Researcher: The target is NADH dehydrogenase [ubiquinone] 1 alpha subcomplex subunit 2: MAAAAVVRGIGSNLSKNLREIRLHLCQISAASQGTRDFIEQHYVTLKKANPQFPILIRECSGVQPVLWARYGFGKEHSVSLDNMSAEQVAKALETVVNAKP

The starting nanobody, numbered sequentially along its chain, is: EVQLVESGGGVVQPGRSLRLSCAASGFDFAFYFMHWVRQAPGKGLEWIGNIFSAELINYNPSLKSLVTISRDDSTNTLYLQMNSLRAEDTAIYYCARNGGGSGSTKVEEFASWGKGTLVTVSS

Here is the predicted structure of the unmutated complex.
């Protein structure tokens, strides 16, 4: 399934169970290419649909790409995005959006 | 406490199929890459593959045609389907979990392990 369809399915539901997401990535590495592509192609769509929801993007030299998901009651989870395509990154996001920790 | 319990091992004839299960408890199963690893008698650990979701499955290239990994997050269960079993597939099969935020496939980096289930492929 294309990343755009996954993002459309998420729609305005980022805050259903989540309080915040953070995307850590390297600005140049191949390992982060899919994460960079996902952000470039889909961040605006997600933000427009979820204007009150914090989406934090942190680019640092040499870091592995990771999705951090913060839920209520101090609960946090992280998921490696290493070497994922943009479609796979979108699916990882969908997984954490729909999870109930 | 994190618990991983494998089952489904036993003695099978060459050419047959077998499905192993790993029951997980004590953690939020859906958030972790889960791994299958095996150890043949007298040999080191061999990583078989991992899974995060149905769309995010990775296999050891040498085993990819022989195995299928799946998971059911509603029952907290990890599965390994093995087909066309050979004598060389005789091993203890383990399920394992990464630490949080890790997607490493290096067996020395896995945070939690089951006790394993023995599969013997023999006539």
């Amino acid at each position: 399934m294309a990343a755009a369809a996954v993002v459309r399915g998420i729609g305005s539901n980022l805050s259903k169970n989540l309080r915040e997401i953070r995307l850590h990535l390297c600005q140049i590495s191949a390992a982060s290419q899919g994460t960079r592509d996902f952000i470039e192609q889909h961040y605006v769509t997600l933000k427009k649909a979820n204007p009150q929801f914090p989406i934090l993007i942190r680019e640092c030299s040499g870091v592995q790409p990771v999705l951090w998901a913060r839920y209520g009651f101090g609960k946090e989870h992280s998921v490696s995005l290493d070497n994922m395509s943009a479609e796979q990154v979108a699916k990882a996001l969908e997984t954490v959006v729909n999870a109930k920790p | 406490e994190v618990q991983l319990v494998e089952s489904g091992g036993g003695v099978v004839q060459p050419g047959r199929s077998l499905r192993l299960s790993c029951a997980a408890s004590g953690f939020d199963f859906a958030f972790y890459f889960m791994h299958w690893v095996r150890q043949a008698p007298g040999k080191g650990l061999e990583w078989i593959g991992n899974i995060f979701s149905a769309e995010l499955i990775n296999y050891n290239p040498s085993l990819k045609s022989l195995v299928t990994i799946s998971r059911d997050d509603s029952t907290n269960t990890l599965y390994l389907q093995m087909n066309s079993l050979r004598a060389e597939d005789t091993a203890i099969y383990y399920c394992a979990r990464n630490g949080g935020g890790s997607g490493s496939t290096k067996v020395e980096e896995f945070a939690s392990w089951g006790k394993g289930t023995l599969v013997t492929v023999s006539s």

Modeller: All structures and outcomes here are computed rather than measured, with each effect judged at the predicted interface.

Researcher: The first step is L to I at position 56, in the binder's CDR2. What happens?

Modeller: L56 rests against the target's M84 and Q88. The mutation is predicted to improve binding greatly, and this variant becomes the running best. I56 keeps both contacts and also reaches the target's A92, so its branched shape may fit this helix better.

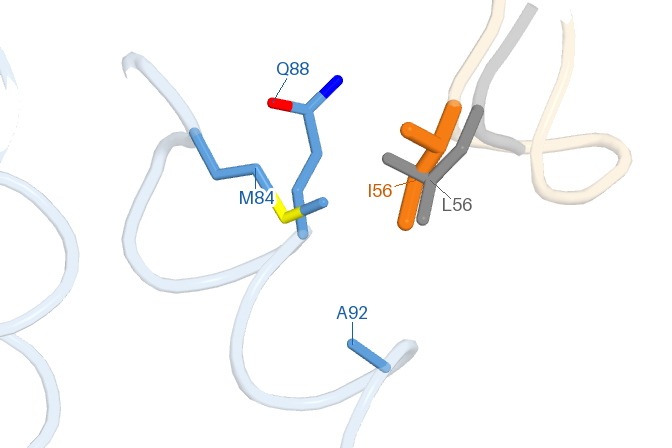
L to I at position 56, with the old side chain gray, the new one orange, and target residues M84, Q88 and A92 blue. In every panel, a dashed line is a polar contact in that particular model; the discussion ignores those that don't recur across predictions.

Researcher: And E to D at position 55, next door?

Modeller: E55 hydrogen-bonds through its backbone to the target's Q88 and lies against K91, forming a salt bridge. The prediction is essentially unchanged, so E55 stays. The shorter acid loses the Q88 bond but still pairs with K91, which may be enough.

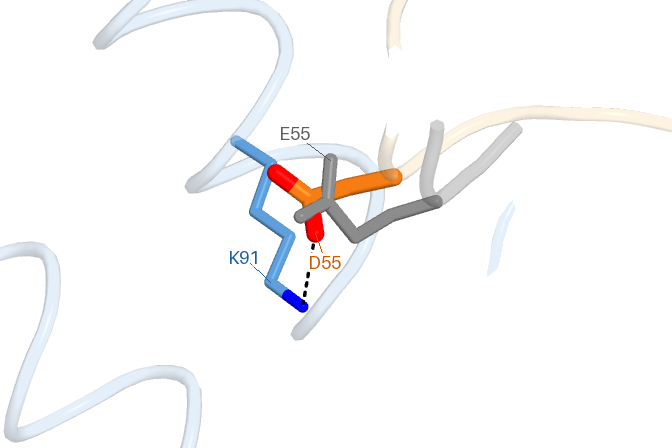
E to D at position 55, beside target K91.

Researcher: What about G to Y at position 101, in CDR3?

Modeller: The G101 backbone hydrogen-bonds to the target's S78, including a main-chain pairing. Tyrosine comes out far behind in the prediction. It touches the target's V66, W68 and S78, but those hydrogen bonds vanish, and binder F31 loses target P101. A side chain here probably keeps the loop from lying close along the target's strand.

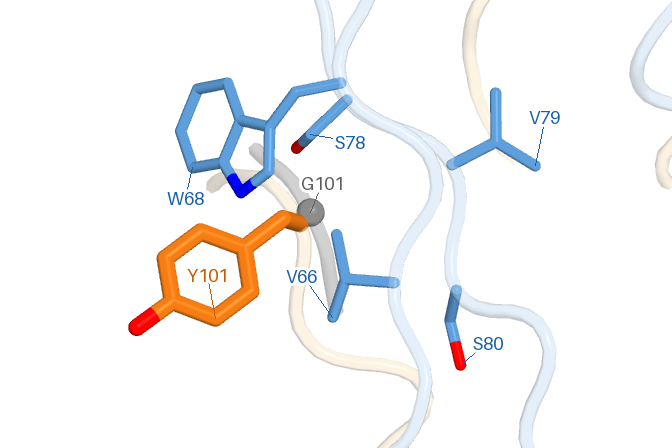
G to Y at position 101, with target V66, W68, S78, V79 and S80.

Researcher: How does F to Y at position 52, in CDR2, fare?

Modeller: F52 sits on the target's V79, A92 and T95. The mutation is predicted to impair binding. Tyrosine keeps those contacts, but binder G101 trades its bonds to target S78 for a backbone bond to S80. Accommodating the hydroxyl may shift how CDR3 meets the strand.

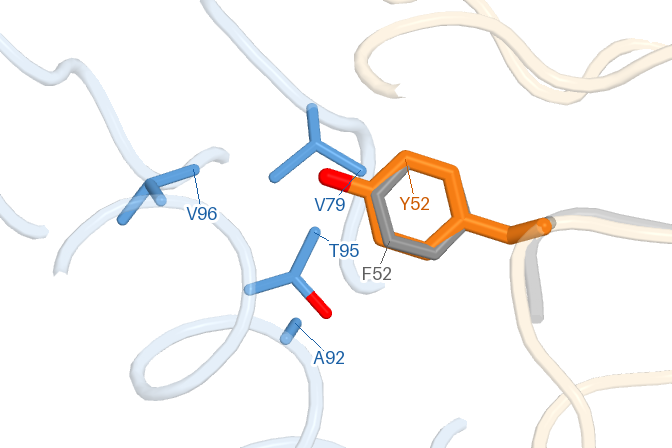
F to Y at position 52, with target V79, A92, T95 and V96.

Researcher: In CDR1, what does F to S at position 31 do?

Modeller: F31 nestles among the target's Y71, H77, V96, A99 and P101. The variant is far less likely to bind, by the model. It cannot be placed reliably on the target, so its contacts are unknown. A small polar serine presumably cannot replace the ring in this largely hydrophobic patch.

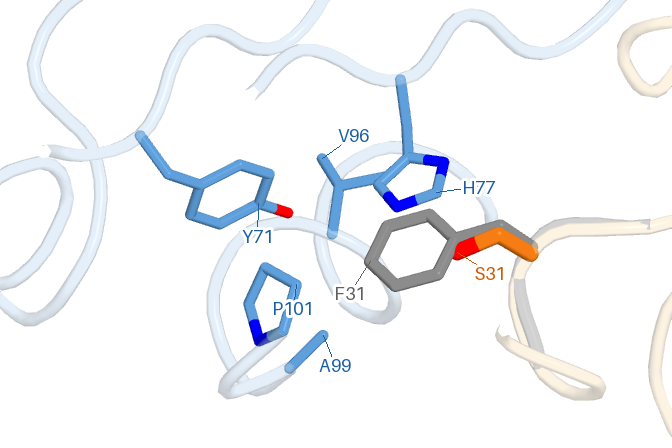
F to S at position 31, laid onto the earlier design's pose, with target Y71, H77, V96, A99 and P101.

Researcher: And G to F at position 101?

Modeller: Glycine's backbone pairs with the target's S78. Phenylalanine is predicted to diminish binding sharply. No trustworthy arrangement of the complex emerges, though crowding against the strand is a plausible cause, as with tyrosine.

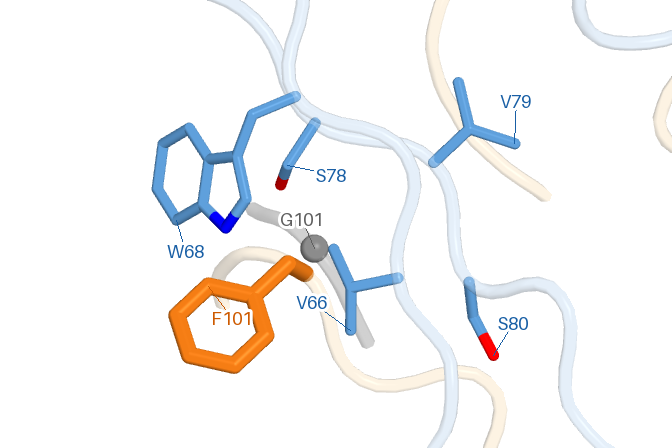
G to F at position 101, with target V66, W68, S78, V79 and S80.

Researcher: The next step is D to H at position 28, in CDR1.

Modeller: D28 forms a salt bridge with the target's K75, hydrogen-bonds to H77, and touches H77 and P101. Histidine falls far behind the running best in the prediction. It keeps P101 and bonds to the target's K100 backbone, but gives up K75 and H77, while binder F31 loses target V96. Losing the negative charge beside K75 is probably part of the cost.

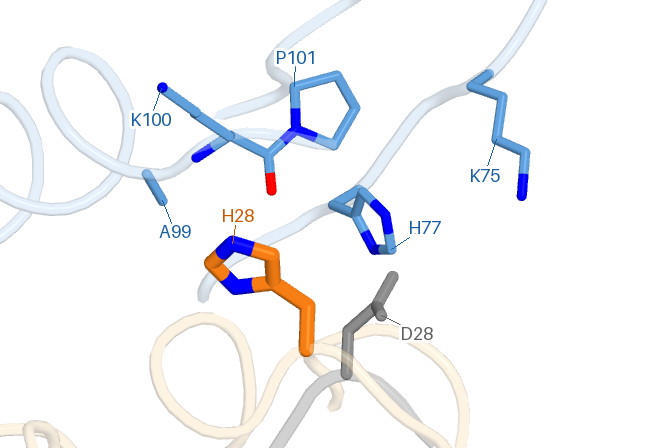
D to H at position 28, with target K75, H77, A99, K100 and P101.

Researcher: What of S to T at position 102, in CDR3?

Modeller: S102 only grazes the target's S80. By the model, threonine makes binding less likely. It touches S80 just as lightly, so the contacts do not explain the result.

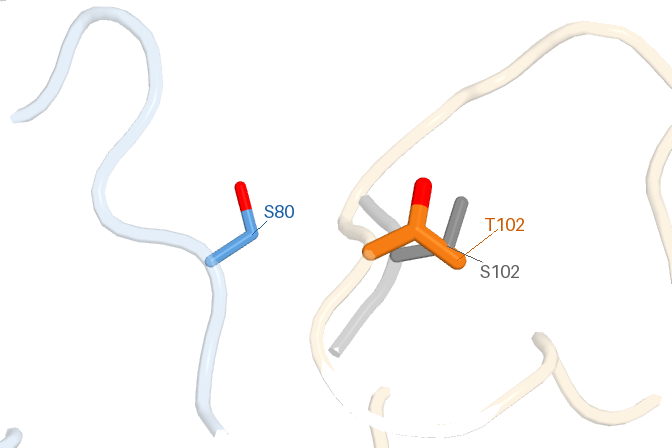
S to T at position 102, beside target S80.

Researcher: How about D to Y at position 28?

Modeller: The aspartate engages the target's K75, H77 and P101. This mutation is predicted to impair binding. Tyrosine lies along the target's A99, K100 and P101 and bonds to the K100 backbone, which apparently does not make up for leaving K75 and H77.

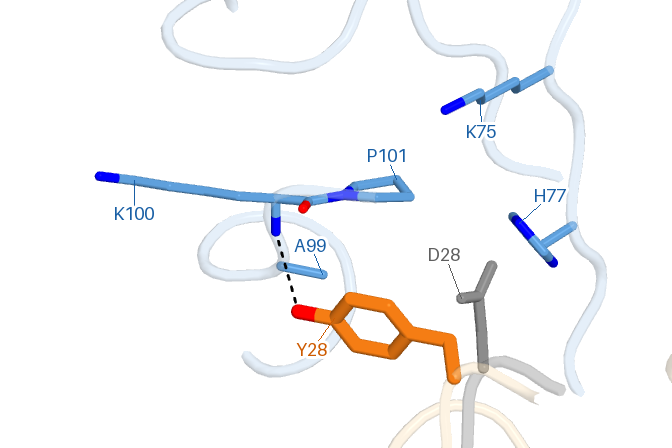
D to Y at position 28, with target K75, H77, A99, K100 and P101.

Researcher: And E to W at position 55?

Modeller: E55 has its salt bridge to the target's K91 and its backbone bond to Q88. Tryptophan comes out behind in the prediction. It leans on K91 but makes neither polar interaction, while binder G101 gains a backbone bond to target S80. An acid seems to suit this lysine better than a bulky neutral ring does.

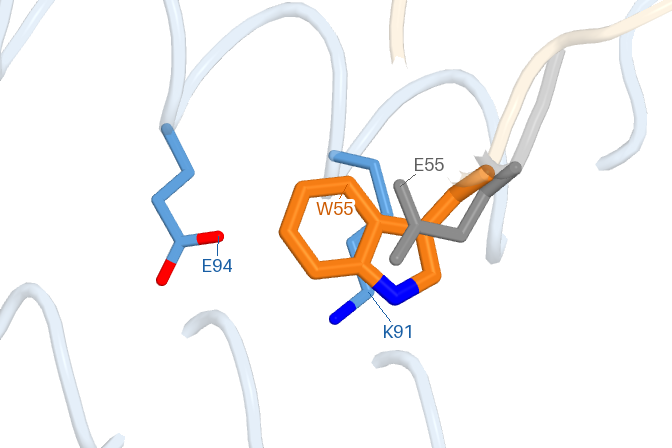
E to W at position 55, with target K91 and E94.

Researcher: What does G to S at position 103, in CDR3, do?

Modeller: G103 scarcely reaches the target's S80. Serine is predicted to boost binding, and it joins I56 in the running best. It hydrogen-bonds to S80, probably extending the loop's hold along the strand.

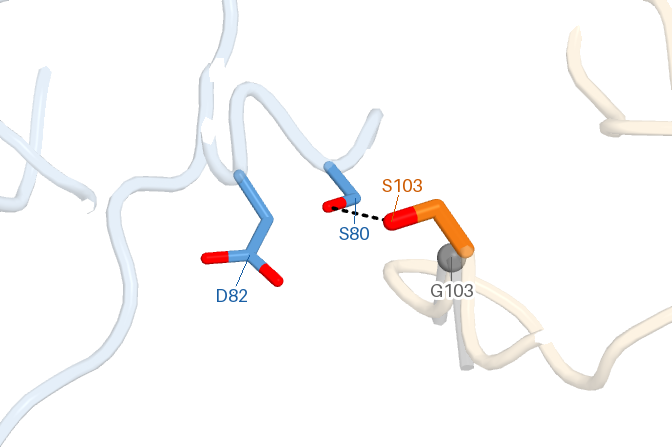
G to S at position 103, with target S80 and D82.

Researcher: With S103 in place, what about E to D at position 55?

Modeller: In this comparison, E55 simply rests against the target's K91. The two designs come out about level in the prediction, and E55 stays. Aspartate keeps that contact and adds a salt bridge without evident benefit, so the acids look interchangeable.

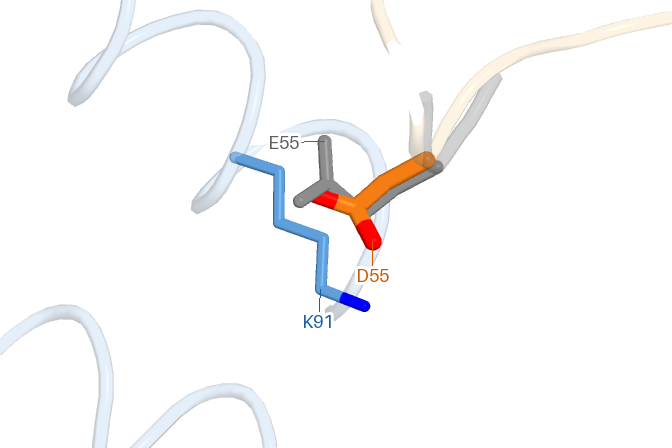
E to D at position 55, shown with target K91.

Researcher: How does G to I at position 101 compare?

Modeller: G101 still holds the target's S78 through its backbone. With isoleucine, the nanobody is much less likely to bind, by the model. The side chain meets the target's V66, W68, S78 and S80, and binder I56 picks up target K91, but the S78 hydrogen bonds are gone. Added packing again seems a poor exchange for backbone pairing.

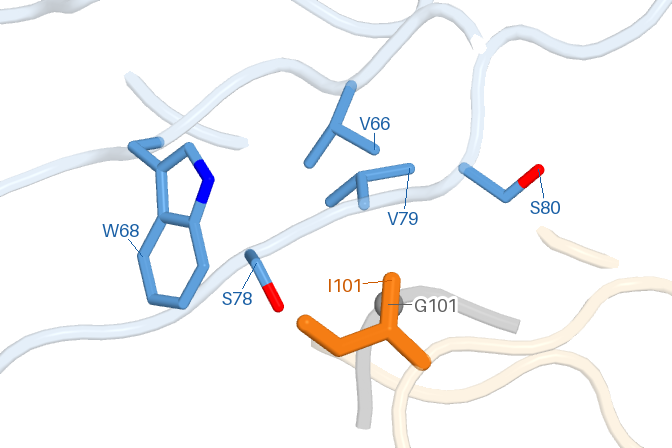
G to I at position 101, with target V66, W68, S78, V79 and S80.

Researcher: The next step is A to V at position 30, in CDR1.

Modeller: A30 just brushes the target's T95. Valine comes out ahead in the prediction and is carried forward with I56 and S103. It lightly touches both T95 and A99. It may fill a little space at the rim, but such faint contacts do not settle the reason.

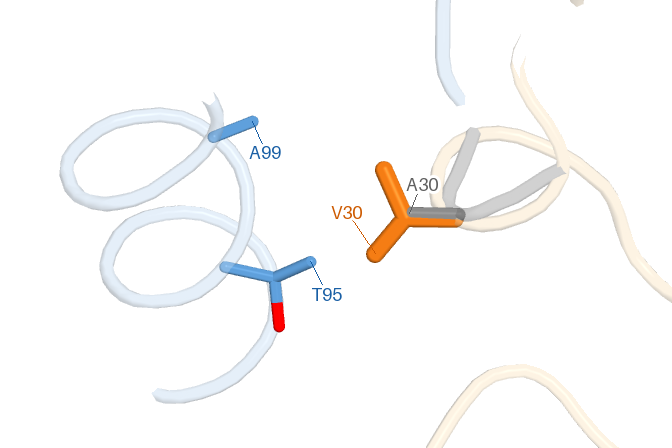
A to V at position 30, with target T95 and A99.

Researcher: What about F to M at position 52?

Modeller: The ring covers the target's V79, A92 and T95. Methionine is predicted to diminish binding. It keeps only V79, and binder D28 gains contact with target P101 but loses its salt bridge to K75. A flexible chain probably spans the gap between strand and helix less well.

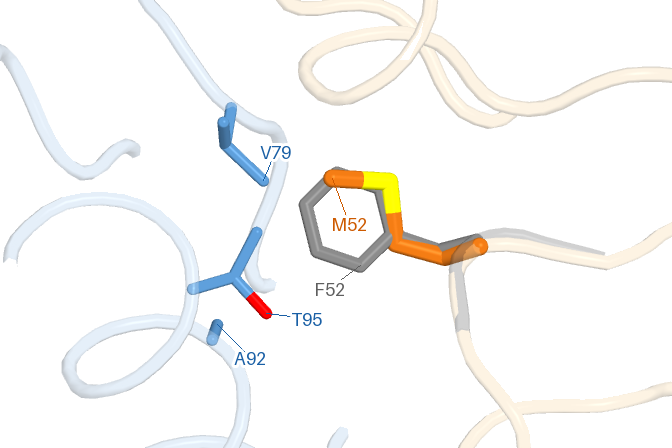
F to M at position 52, with target V79, A92 and T95.

Researcher: And F to I at position 52?

Modeller: F52 starts with the same target partners, V79, A92 and T95. This mutation is predicted to impair binding severely. Isoleucine hardly reaches even V79, suggesting that it is too short to fill the site.

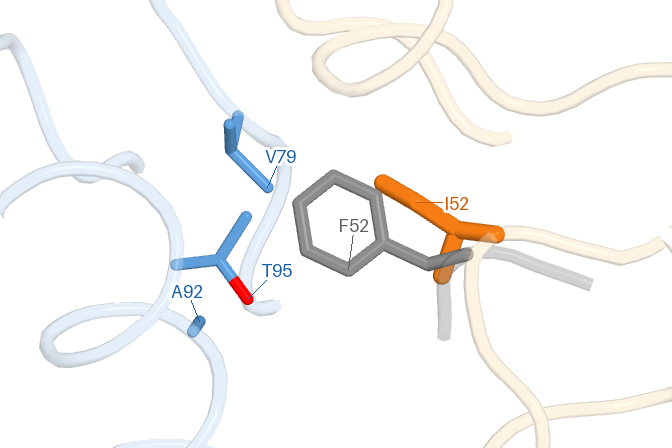
F to I at position 52, with target V79, A92 and T95.

Researcher: What happens with S to N at position 103?

Modeller: S103 hydrogen-bonds to the target's S80. Asparagine comes out behind in the prediction, so serine stays. N103 keeps that bond, presses against S80 and bonds to the target's D82 backbone. However, binder G101 loses its main-chain pairing with target S78, and binder E55 its bond to target Q88. The larger side chain may gain local contacts by nudging the binder out of position.

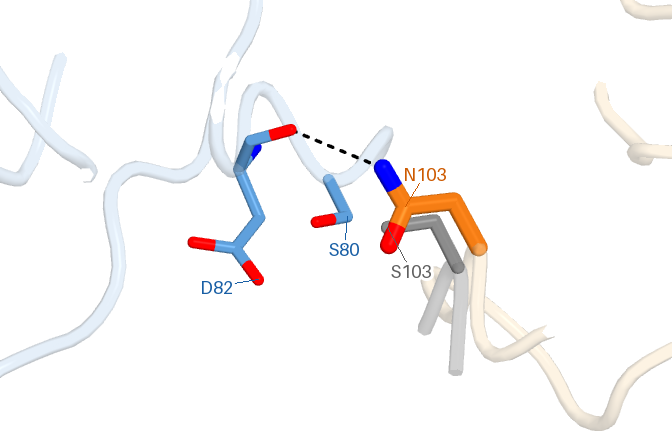
S to N at position 103, with target S80 and D82.

Researcher: Which design is best overall?

Modeller: The one with A to V at position 30, L to I at position 56 and G to S at position 103. It comes out far ahead of the start in the prediction, with a confidently modelled interface. Here I56 touches only the target's M84 and Q88, so its earlier contact with A92 is an uncertain explanation for its advantage.

Its sequence is: EVQLVESGGGVVQPGRSLRLSCAASGFDFVFYFMHWVRQAPGKGLEWIGNIFSAEIINYNPSLKSLVTISRDDSTNTLYLQMNSLRAEDTAIYYCARNGGGSSSTKVEEFASWGKGTLVTVSS

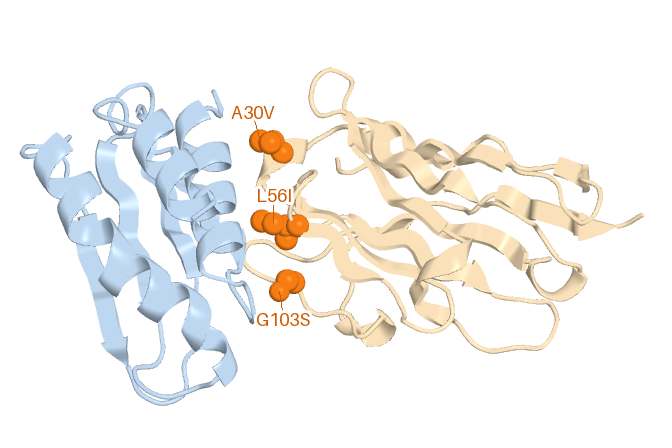
The whole final complex, with the target pale blue, the binder pale orange, and side chains that differ from the start as orange spheres.

Researcher: What does this target want from a binder?

Modeller: The predictions favor phenylalanine at binder position 31, against the target's patch around Y71 and V96, and at 52, across V79, A92 and T95. Binder F33, which no step varies, covers target M84 alongside position 56, where isoleucine is preferred to leucine. Valine is favored over alanine at 30.

For polar contacts, they favor aspartate at 28 facing target K75 and H77, and either acid at 55 facing K91. In CDR3, they favor glycine at 101 for backbone pairing with target S78, serine at 102, and serine at 103 to bond with S80.

They weigh against bulky side chains at 101, rings in place of the acids, serine at 31, smaller side chains or an added hydroxyl at 52, and enlarging either serine. Extra contacts tend not to help predicted binding when they cost the pairing with the target's S78.